# Side-chain substitutions in a nanobody against a DUF2958 protein

A phenylalanine on a helix offers its ring to an approaching binder, with two tryptophans and several acidic loop residues nearby. This patch belongs to our target, a bacterial DUF2958 domain-containing protein, and the binder is a nanobody. Every complex described here is a computer model, and every binding outcome is a prediction drawn from such models, not a measurement.

Target sequence: MNSITSAALDQLPLSEIERVTFYKRDELTTDLISCEVCAANRDWFFHEEAQGWQLLLNHLAALPGFDADWFAAVSQPPFERSETIAYQRQ

Starting nanobody: EVQLVESGGGLVQPGRSLTLSCAASGSTVSWSFSGWYRQAPGKQRELVAAIYFDLIYYADSVKGRFTISRDNAKNSIYLQMNSLRPEDTALYYCARKPSYKRSDRYWGQGTQVTVSS

Co-folded model of the target and the binder:
């Protein structure tokens, strides 16, 4: 998704979110961070260069037990594939 | 076109402090990522400290000793390195990524920090 709006996030209420995963894909020249949000009705895919990425981060940060240290976890090692689950509904 | 220039490296004794600077020249852009990496001989390059939107990251090995900061007016970032140890010896690189471009992370050429008695 290349543009994230408040209207789009209204269709992704916190109560329906099951899992949030941040990851870096195995790309030759980029360390691009992406986010998968698994929800009750569908899975959502976002990337850090999308307009509104900070709106998504602020939205997800309100999840109970959301891992505030997700960036540290996903950022290492540099230039390599990595992933971290920032939220999992019990 | 943007160019990053590091400065402030040098030879210091253990326990001393250094401040690294990274100035960006060229067009003013919005940065989504600004960070300091280091690479010692025979080791992998590691992210030492970063500012990512509203988040600040430090590697465990430097937490409490190093501080990253940003001065938007000077289009610069800094790394304050306190209580330096021999294991901090490395070539330190500045890297910054514009918020609007994929794969356009800019790198400086590096500045050497050597911590030795």
């Amino acid at each position: 998704m290349n543009s994230i709006t408040s209207a789009a996030l209204d269709q992704l209420p916190l109560s329906e979110i099951e899992r949030v995963t941040f990851y870096k894909r195995d790309e030759l020249t980029t360390d691009l961070i992406s986010c998968e949000v698994c929800a009750a009705n569908r899975d959502w895919f976002f990337h850090e260069e999308a307009q509104g990425w900070q709106l998504l981060l602020n939205h997800l940060a309100a999840l109970p037990g959301f891992d505030a240290d997700w960036f540290a976890a996903v950022s290492q090692p540099p230039f390599e594939r990595s992933e971290t689950i920032a939220y999992q509904r019990q | 076109e943007v160019q990053l220039v590091e400065s402030g490296g040098g030879l210091v004794q253990p326990g001393r402090s250094l401040t690294l600077s990274c100035a960006a020249s060229g067009s003013t852009v919005s940065w989504s990522f600004s960070g300091w990496y280091r690479q010692a001989p025979g080791k992998q390059r590691e992210l030492v400290a970063a500012i990512y939107f509203d988040l600040i990251y430090y590697a465990d090995s430097v937490k409490g000793r190093f501080t990253i900061s940003r001065d938007n007016a000077k289009n610069s970032i800094y790394l304050q390195m306190n209580s330096l140890r021999p294991e901090d010896t490395a070539l330190y690189y500045c890297a910054r990524k514009p918020s609007y471009k994929r794969s356009d992370r800019y790198w400086g050429q590096g500045t050497q920090v050597t911590v030795s008695s």

Residues are numbered sequentially along each chain, not by an antibody scheme. At the start, the nanobody's CDR1 and CDR2 loops cover the target's aromatic residues, including that phenylalanine, Phe71. CDR3 pairs positive charges with the target's acids, while the framework rests against target Pro78 and Phe79. Each mutant is made from, and compared with, the best design so far, called the working design.

Mutant 1. Tyr52→Val changes a CDR2 residue that lies against target Ile33, Glu48, Trp70 and Phe71 and hydrogen-bonds to Glu48 and Trp53. The substitution is expected to reduce affinity sharply and is dropped. No reliable binding pose emerges, probably because valine has neither the ring's reach nor its hydroxyl.

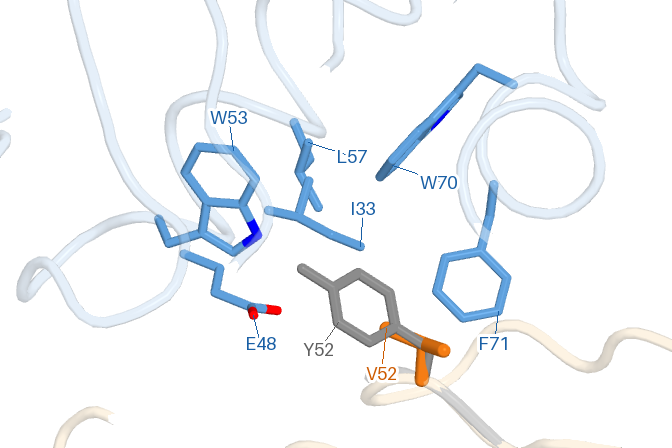
Tyr52→Val overlaid on the earlier pose, with the old side chain in gray, the new one in orange, and target Ile33, Glu48, Trp53, Leu57, Trp70 and Phe71 in blue. Each close-up shows one of several predicted models, with close polar atoms joined by dashes; the description keeps to bonds found in a majority of the models.

Mutant 2. Arg105→His replaces a CDR3 arginine that forms a salt bridge with target Asp31. Predicted affinity is essentially unchanged, and arginine stays. Histidine only grazes Asp31, which suggests that this salt bridge is dispensable.

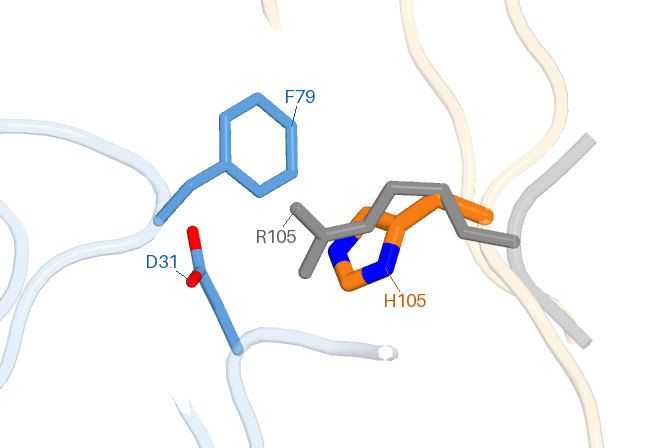
Arg105→His with target Asp31 and Phe79.

Mutant 3. Tyr52→Trp puts a larger ring where tyrosine meets the target's aromatic cluster and Glu48. A large loss of affinity is expected, so tyrosine remains. The mutant cannot be placed on the target with confidence. Aromatic character alone seems insufficient, as tryptophan is bulkier and lacks the hydroxyl.

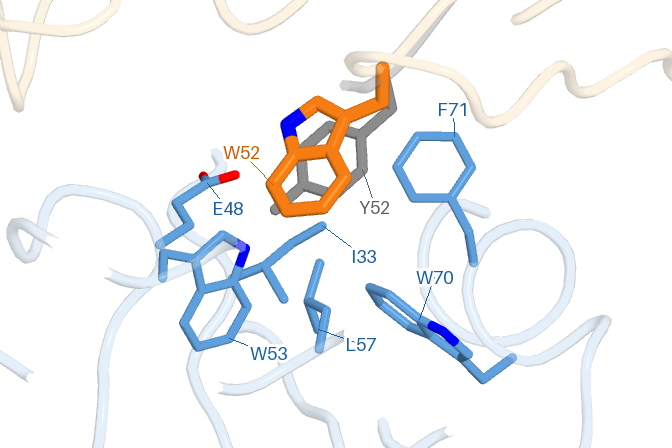
Tyr52→Trp overlaid on the earlier pose, with target Ile33, Glu48, Trp53, Leu57, Trp70 and Phe71.

Mutant 4. Phe53→Tyr and Tyr57→Leu come together in CDR2, where the phenylalanine touches target Trp53 and Gln54 and the tyrosine touches target Phe71 and Ala72. The pair is expected to enhance affinity, and this becomes the working design. Both new residues keep the same partners. Elsewhere, binder Tyr37 reaches target Phe79, and binder Lys97 loses its salt bridge to Glu48. Leucine may fit the helix surface better, but this mutant cannot separate the two substitutions.

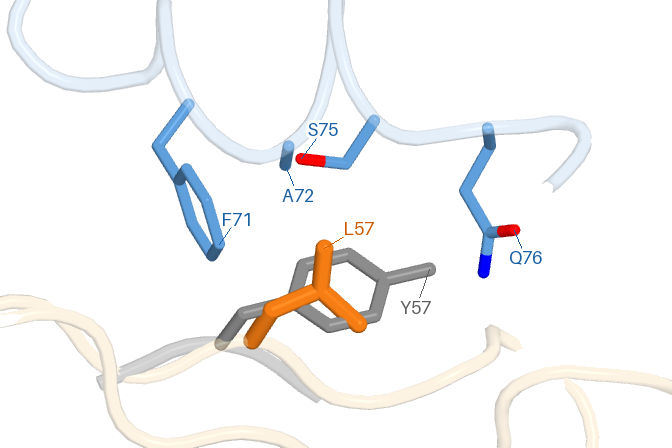
Tyr57→Leu with target Phe71, Ala72, Ser75 and Gln76.

Mutant 5. Tyr52→Val returns in the new background, where tyrosine still contacts target Ile33, Trp70 and Phe71 and makes both hydrogen bonds. Expected affinity again falls steeply, and the mutant is set aside. With no dependable pose, it appears that the new CDR2 neighbors cannot make up for the missing tyrosine.

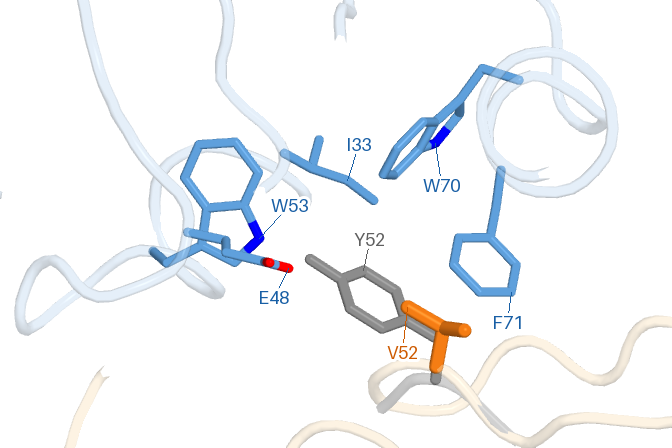
Tyr52→Val overlaid on the earlier pose, with target Ile33, Glu48, Trp53, Trp70 and Phe71.

Mutant 6. Tyr53→Lys and Leu57→Arg put positive charges at positions that touch target Trp53 and Gln54, and Phe71 and Ala72, respectively. Together they are expected to reduce affinity greatly, and neither is kept. The modeled complex is too uncertain to interpret. Charges plausibly suit these largely nonpolar surfaces poorly, though either substitution could be responsible.

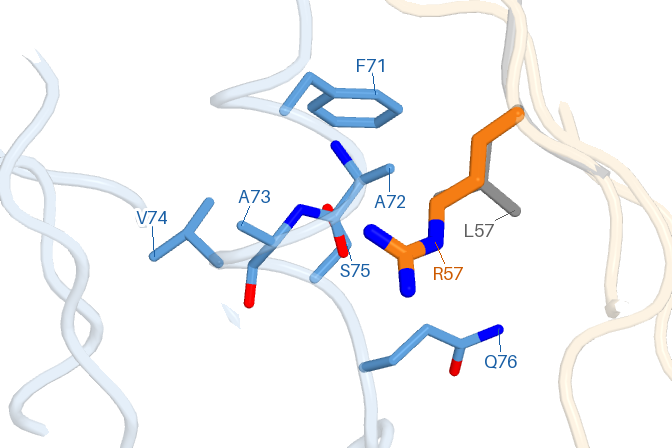
Leu57→Arg overlaid on the earlier pose, with target residues Phe71 through Gln76.

Mutant 7. Arg105→Glu reverses the charge of the residue that began paired with target Asp31. The prediction is much weaker binding, so arginine is retained. No trustworthy pose results. Since histidine is tolerated here, repulsion between two acids is a likelier cause than a missing salt bridge.

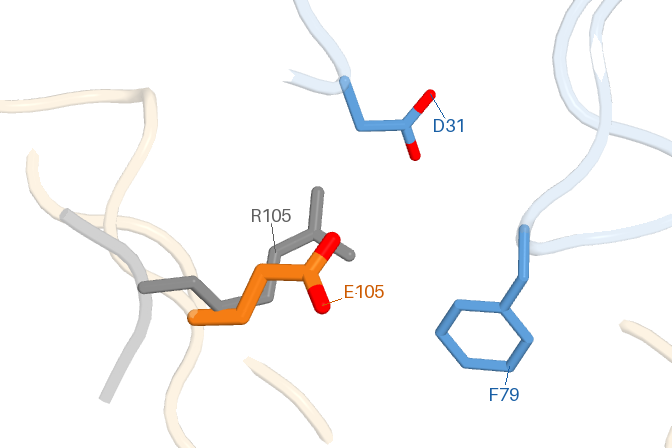
Arg105→Glu with target Asp31 and Phe79.

Mutant 8. Lys97→Arg alters a CDR3 lysine that both leans on target Glu49 and forms a salt bridge with it. This is expected to reduce affinity, and lysine stays. Arginine pairs with target Glu48 instead. The charge is the same, so lysine's shape and its hold on Glu49 seem to matter.

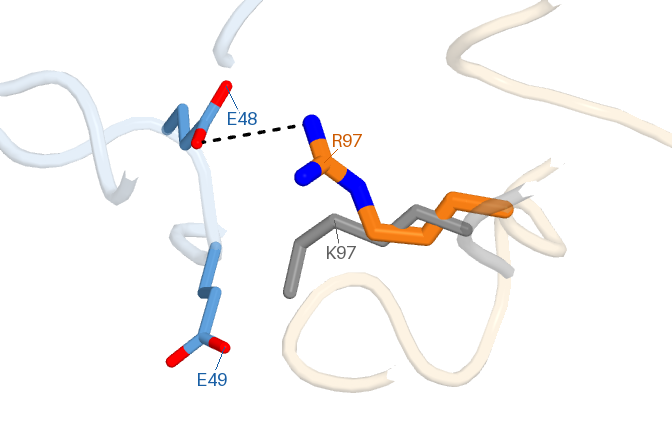
Lys97→Arg with target Glu48 and Glu49.

Mutant 9. Tyr52→Gln offers an amide in place of the ring that hydrogen-bonds to target Glu48 and Trp53. Affinity is expected to drop heavily, leaving the working design as it is. The mutant has no convincing pose. Glutamine can form hydrogen bonds, but presumably cannot reproduce the ring's fit against target Ile33, Trp70 and Phe71.

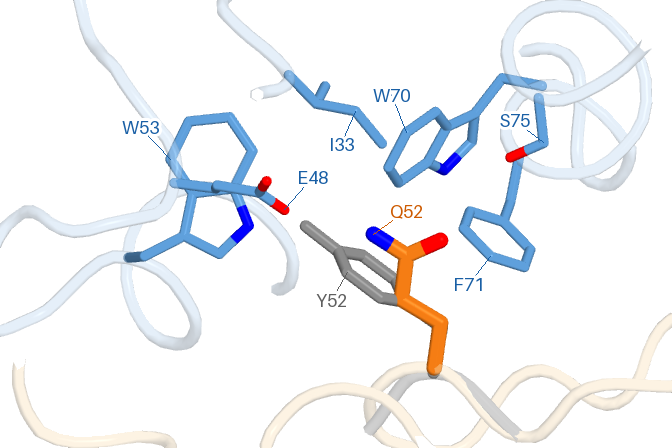
Tyr52→Gln overlaid on the earlier pose, with target Ile33, Glu48, Trp53, Trp70, Phe71 and Ser75.

Mutant 10. Ser103→Gly removes a CDR3 side chain at a position that only brushes target Glu49. The change is expected to enhance affinity and is carried forward. Gly103 makes a backbone hydrogen bond to Glu49, and binder Tyr100 now settles against target Trp53. Glycine's wider range of backbone angles may let the loop follow the surface more closely.

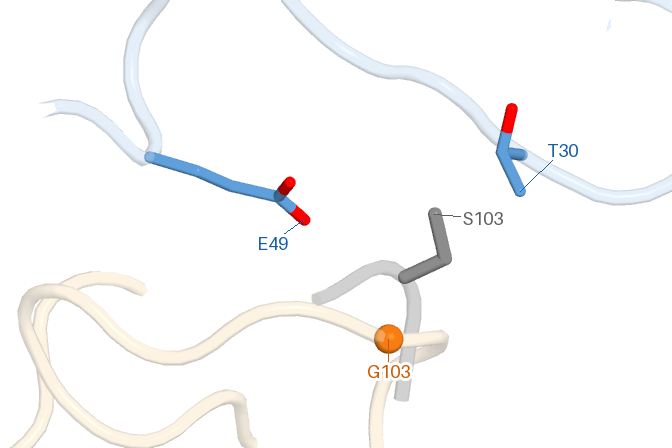
Ser103→Gly with target Thr30 and Glu49.

Mutant 11. Leu57→Tyr restores the starting residue where leucine now contacts target Phe71, Ala72 and Gln76. A large reduction in affinity is expected, so leucine remains. Tyrosine touches target Asp69, Phe71 and Ala72, and the nanobody shifts. Binder Leu47 moves from Pro78 to Ala72, binder Tyr37 leaves Phe79, and binder Lys97 trades its packing against Glu49 for bonds to Glu48 and the Asp31 backbone. The bigger ring apparently favors a less suitable seating.

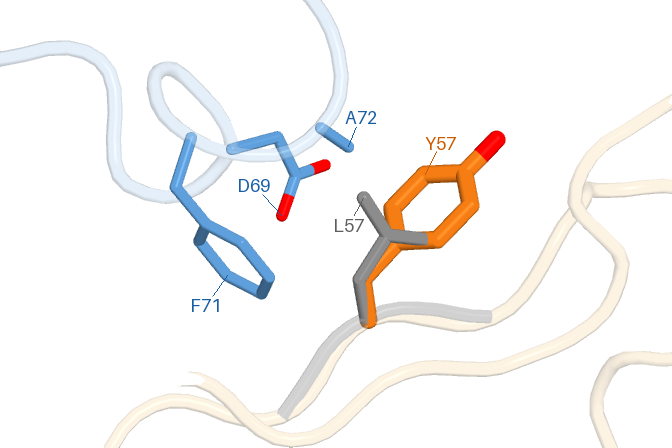
Leu57→Tyr, with the old binder overlaid on the new pose, beside target Asp69, Phe71 and Ala72.

Mutant 12. Phe33→Leu and Lys101→Gln change a CDR1 ring resting on target Phe71 and a CDR3 lysine that hardly reaches target Glu49. The combination is expected to reduce affinity and is not adopted. Leu33 scarcely meets Phe71, and Gln101 stays peripheral. Binder Leu47 and Leu57 lose contact with Pro78 and Gln76, respectively, although binder Arg105 gains packing and a salt bridge with Asp31. Lost ring-to-ring contact is a plausible cause, but this pair alone cannot establish it.

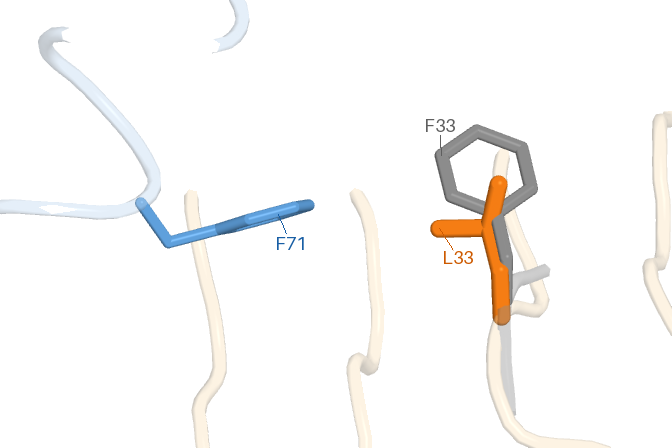
Phe33→Leu with target Phe71.

Mutant 13. Tyr52→Val is combined with Arg102→Lys. The tyrosine holds its two hydrogen bonds and touches target Trp70 and Phe71, while the arginine lies along target Glu49. Predicted affinity is far lower, and both substitutions are discarded. No reliable pose is found. Valine's earlier results could account for this, so little can be said about Lys102.

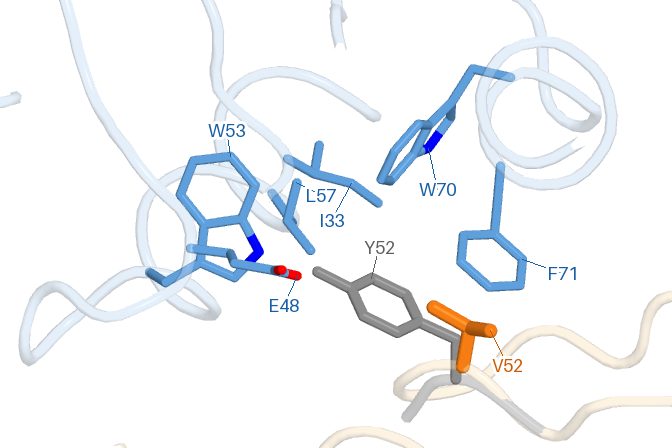
Tyr52→Val overlaid on the earlier pose, with target Ile33, Glu48, Trp53, Leu57, Trp70 and Phe71.

Mutant 14. Leu57→Thr and Lys97→His replace the leucine against target Phe71, Ala72 and Gln76 and the lysine paired with target Glu49. They are expected to reduce affinity severely, and the working design stands. Threonine keeps only Phe71 and Ala72, and histidine finds no stable partner. Binder Leu47 loses Gln76, binder Tyr100 leaves Trp53, and Gly103's hydrogen bond disappears. Losing the lysine may unsettle CDR3, though threonine could contribute too.

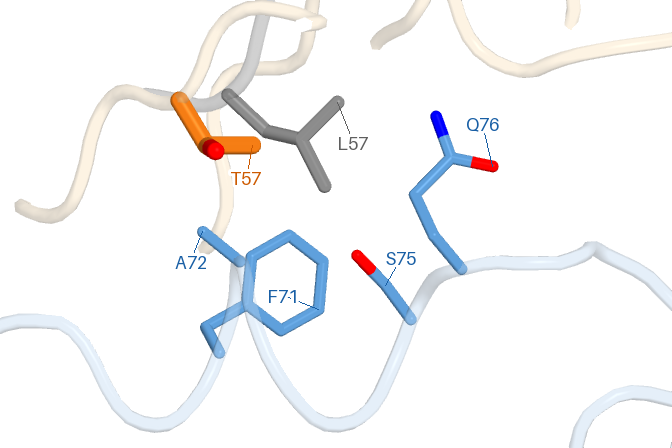
Leu57→Thr with target Phe71, Ala72, Ser75 and Gln76.

Mutant 15. Lys101→Gln now comes alone, at a position with only glancing contact to target Glu49. It is expected to enhance affinity and joins the working design. Glutamine is just as peripheral, and although binder Ala50 gains contact with target Phe71, the contacts do not clearly explain the benefit. The result does point to Phe33→Leu as the harmful half of mutant 12.

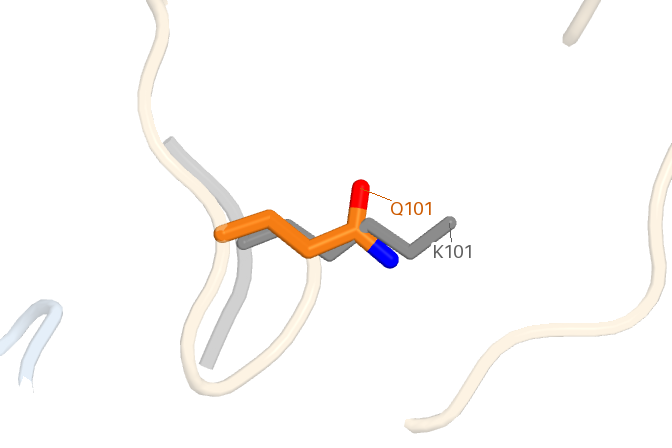
Lys101→Gln, with no target residue close enough to be drawn.

Mutant 16. Arg102→Gly strips away the long side chain that lies against target Glu49. Affinity is expected to fall a long way, so arginine is kept. Glycine makes minimal contact with Glu49, and binder Tyr100 loses its hold on target Trp53. Arginine probably supports the loop's shape while supplying positive charge near an acidic surface.

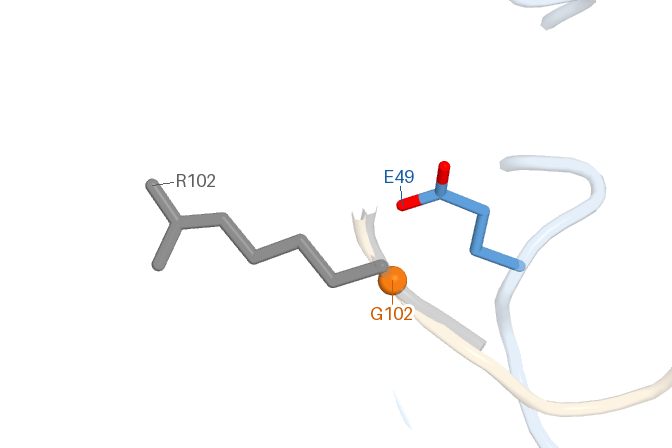
Arg102→Gly with target Glu49.

Mutant 17. Tyr52→Leu and Arg105→Val replace the tyrosine among target Ile33, Trp70 and Phe71 and an arginine that now hydrogen-bonds to the backbone of target Thr30. The pair is expected to reduce affinity drastically and is left behind. Its pose is uncertain. Loss of the tyrosine is the leading suspect, but Val105 is never tested alone.

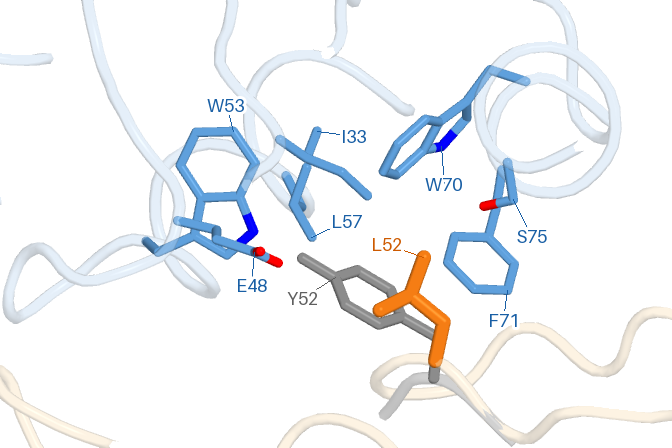
Tyr52→Leu overlaid on the earlier pose, with target Ile33, Glu48, Trp53, Leu57, Trp70, Phe71 and Ser75.

The best design overall is mutant 15, which carries Phe53→Tyr, Tyr57→Leu, Lys101→Gln and Ser103→Gly. Its predicted affinity is far higher than the starting nanobody's, and its interface is modeled with confidence.

Final nanobody: EVQLVESGGGLVQPGRSLTLSCAASGSTVSWSFSGWYRQAPGKQRELVAAIYYDLILYADSVKGRFTISRDNAKNSIYLQMNSLRPEDTALYYCARKPSYQRGDRYWGQGTQVTVSS

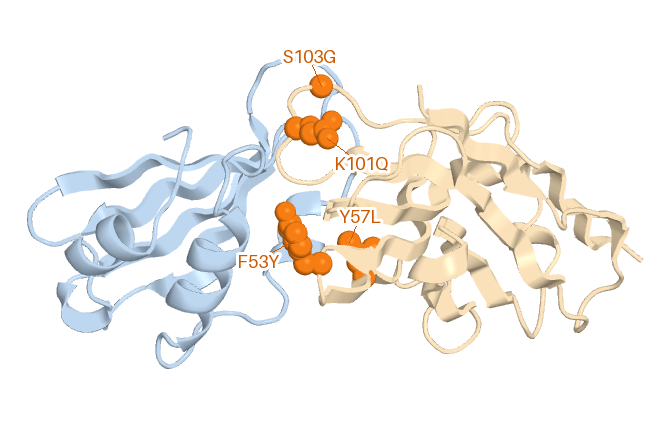
The whole final complex, with the target in pale blue, the binder in pale orange, and side chains that differ from the start as orange spheres.

Against the target's aromatic cluster, the predictions favor tyrosine at binder position 52 above all. It combines ring packing with hydrogen bonds to target Glu48 and Trp53, and valine, glutamine and tryptophan each fall far short. Around target Phe71, they favor leucine over tyrosine at position 57, and probably phenylalanine at 33. An aromatic residue at 53 covers target Trp53, though tyrosine's own contribution is not isolated. Framework residues Tyr37, Arg45, Leu47 and Trp107 cover the target's Pro78 and Phe79 loop but are never varied.

Along the acidic loops, the predictions favor a CDR3 arranged around target Glu49, with lysine at 97 for the salt bridge, arginine at 102 for side-chain contact and glycine at 103 for a backbone hydrogen bond. Glutamine is preferred to lysine at 101, and position 105 accepts arginine or histidine. The changes to avoid are replacing Tyr52, putting an acid at 105, swapping Lys97 even for arginine, cutting Arg102 back to glycine, and placing positive charges at 53 and 57 together.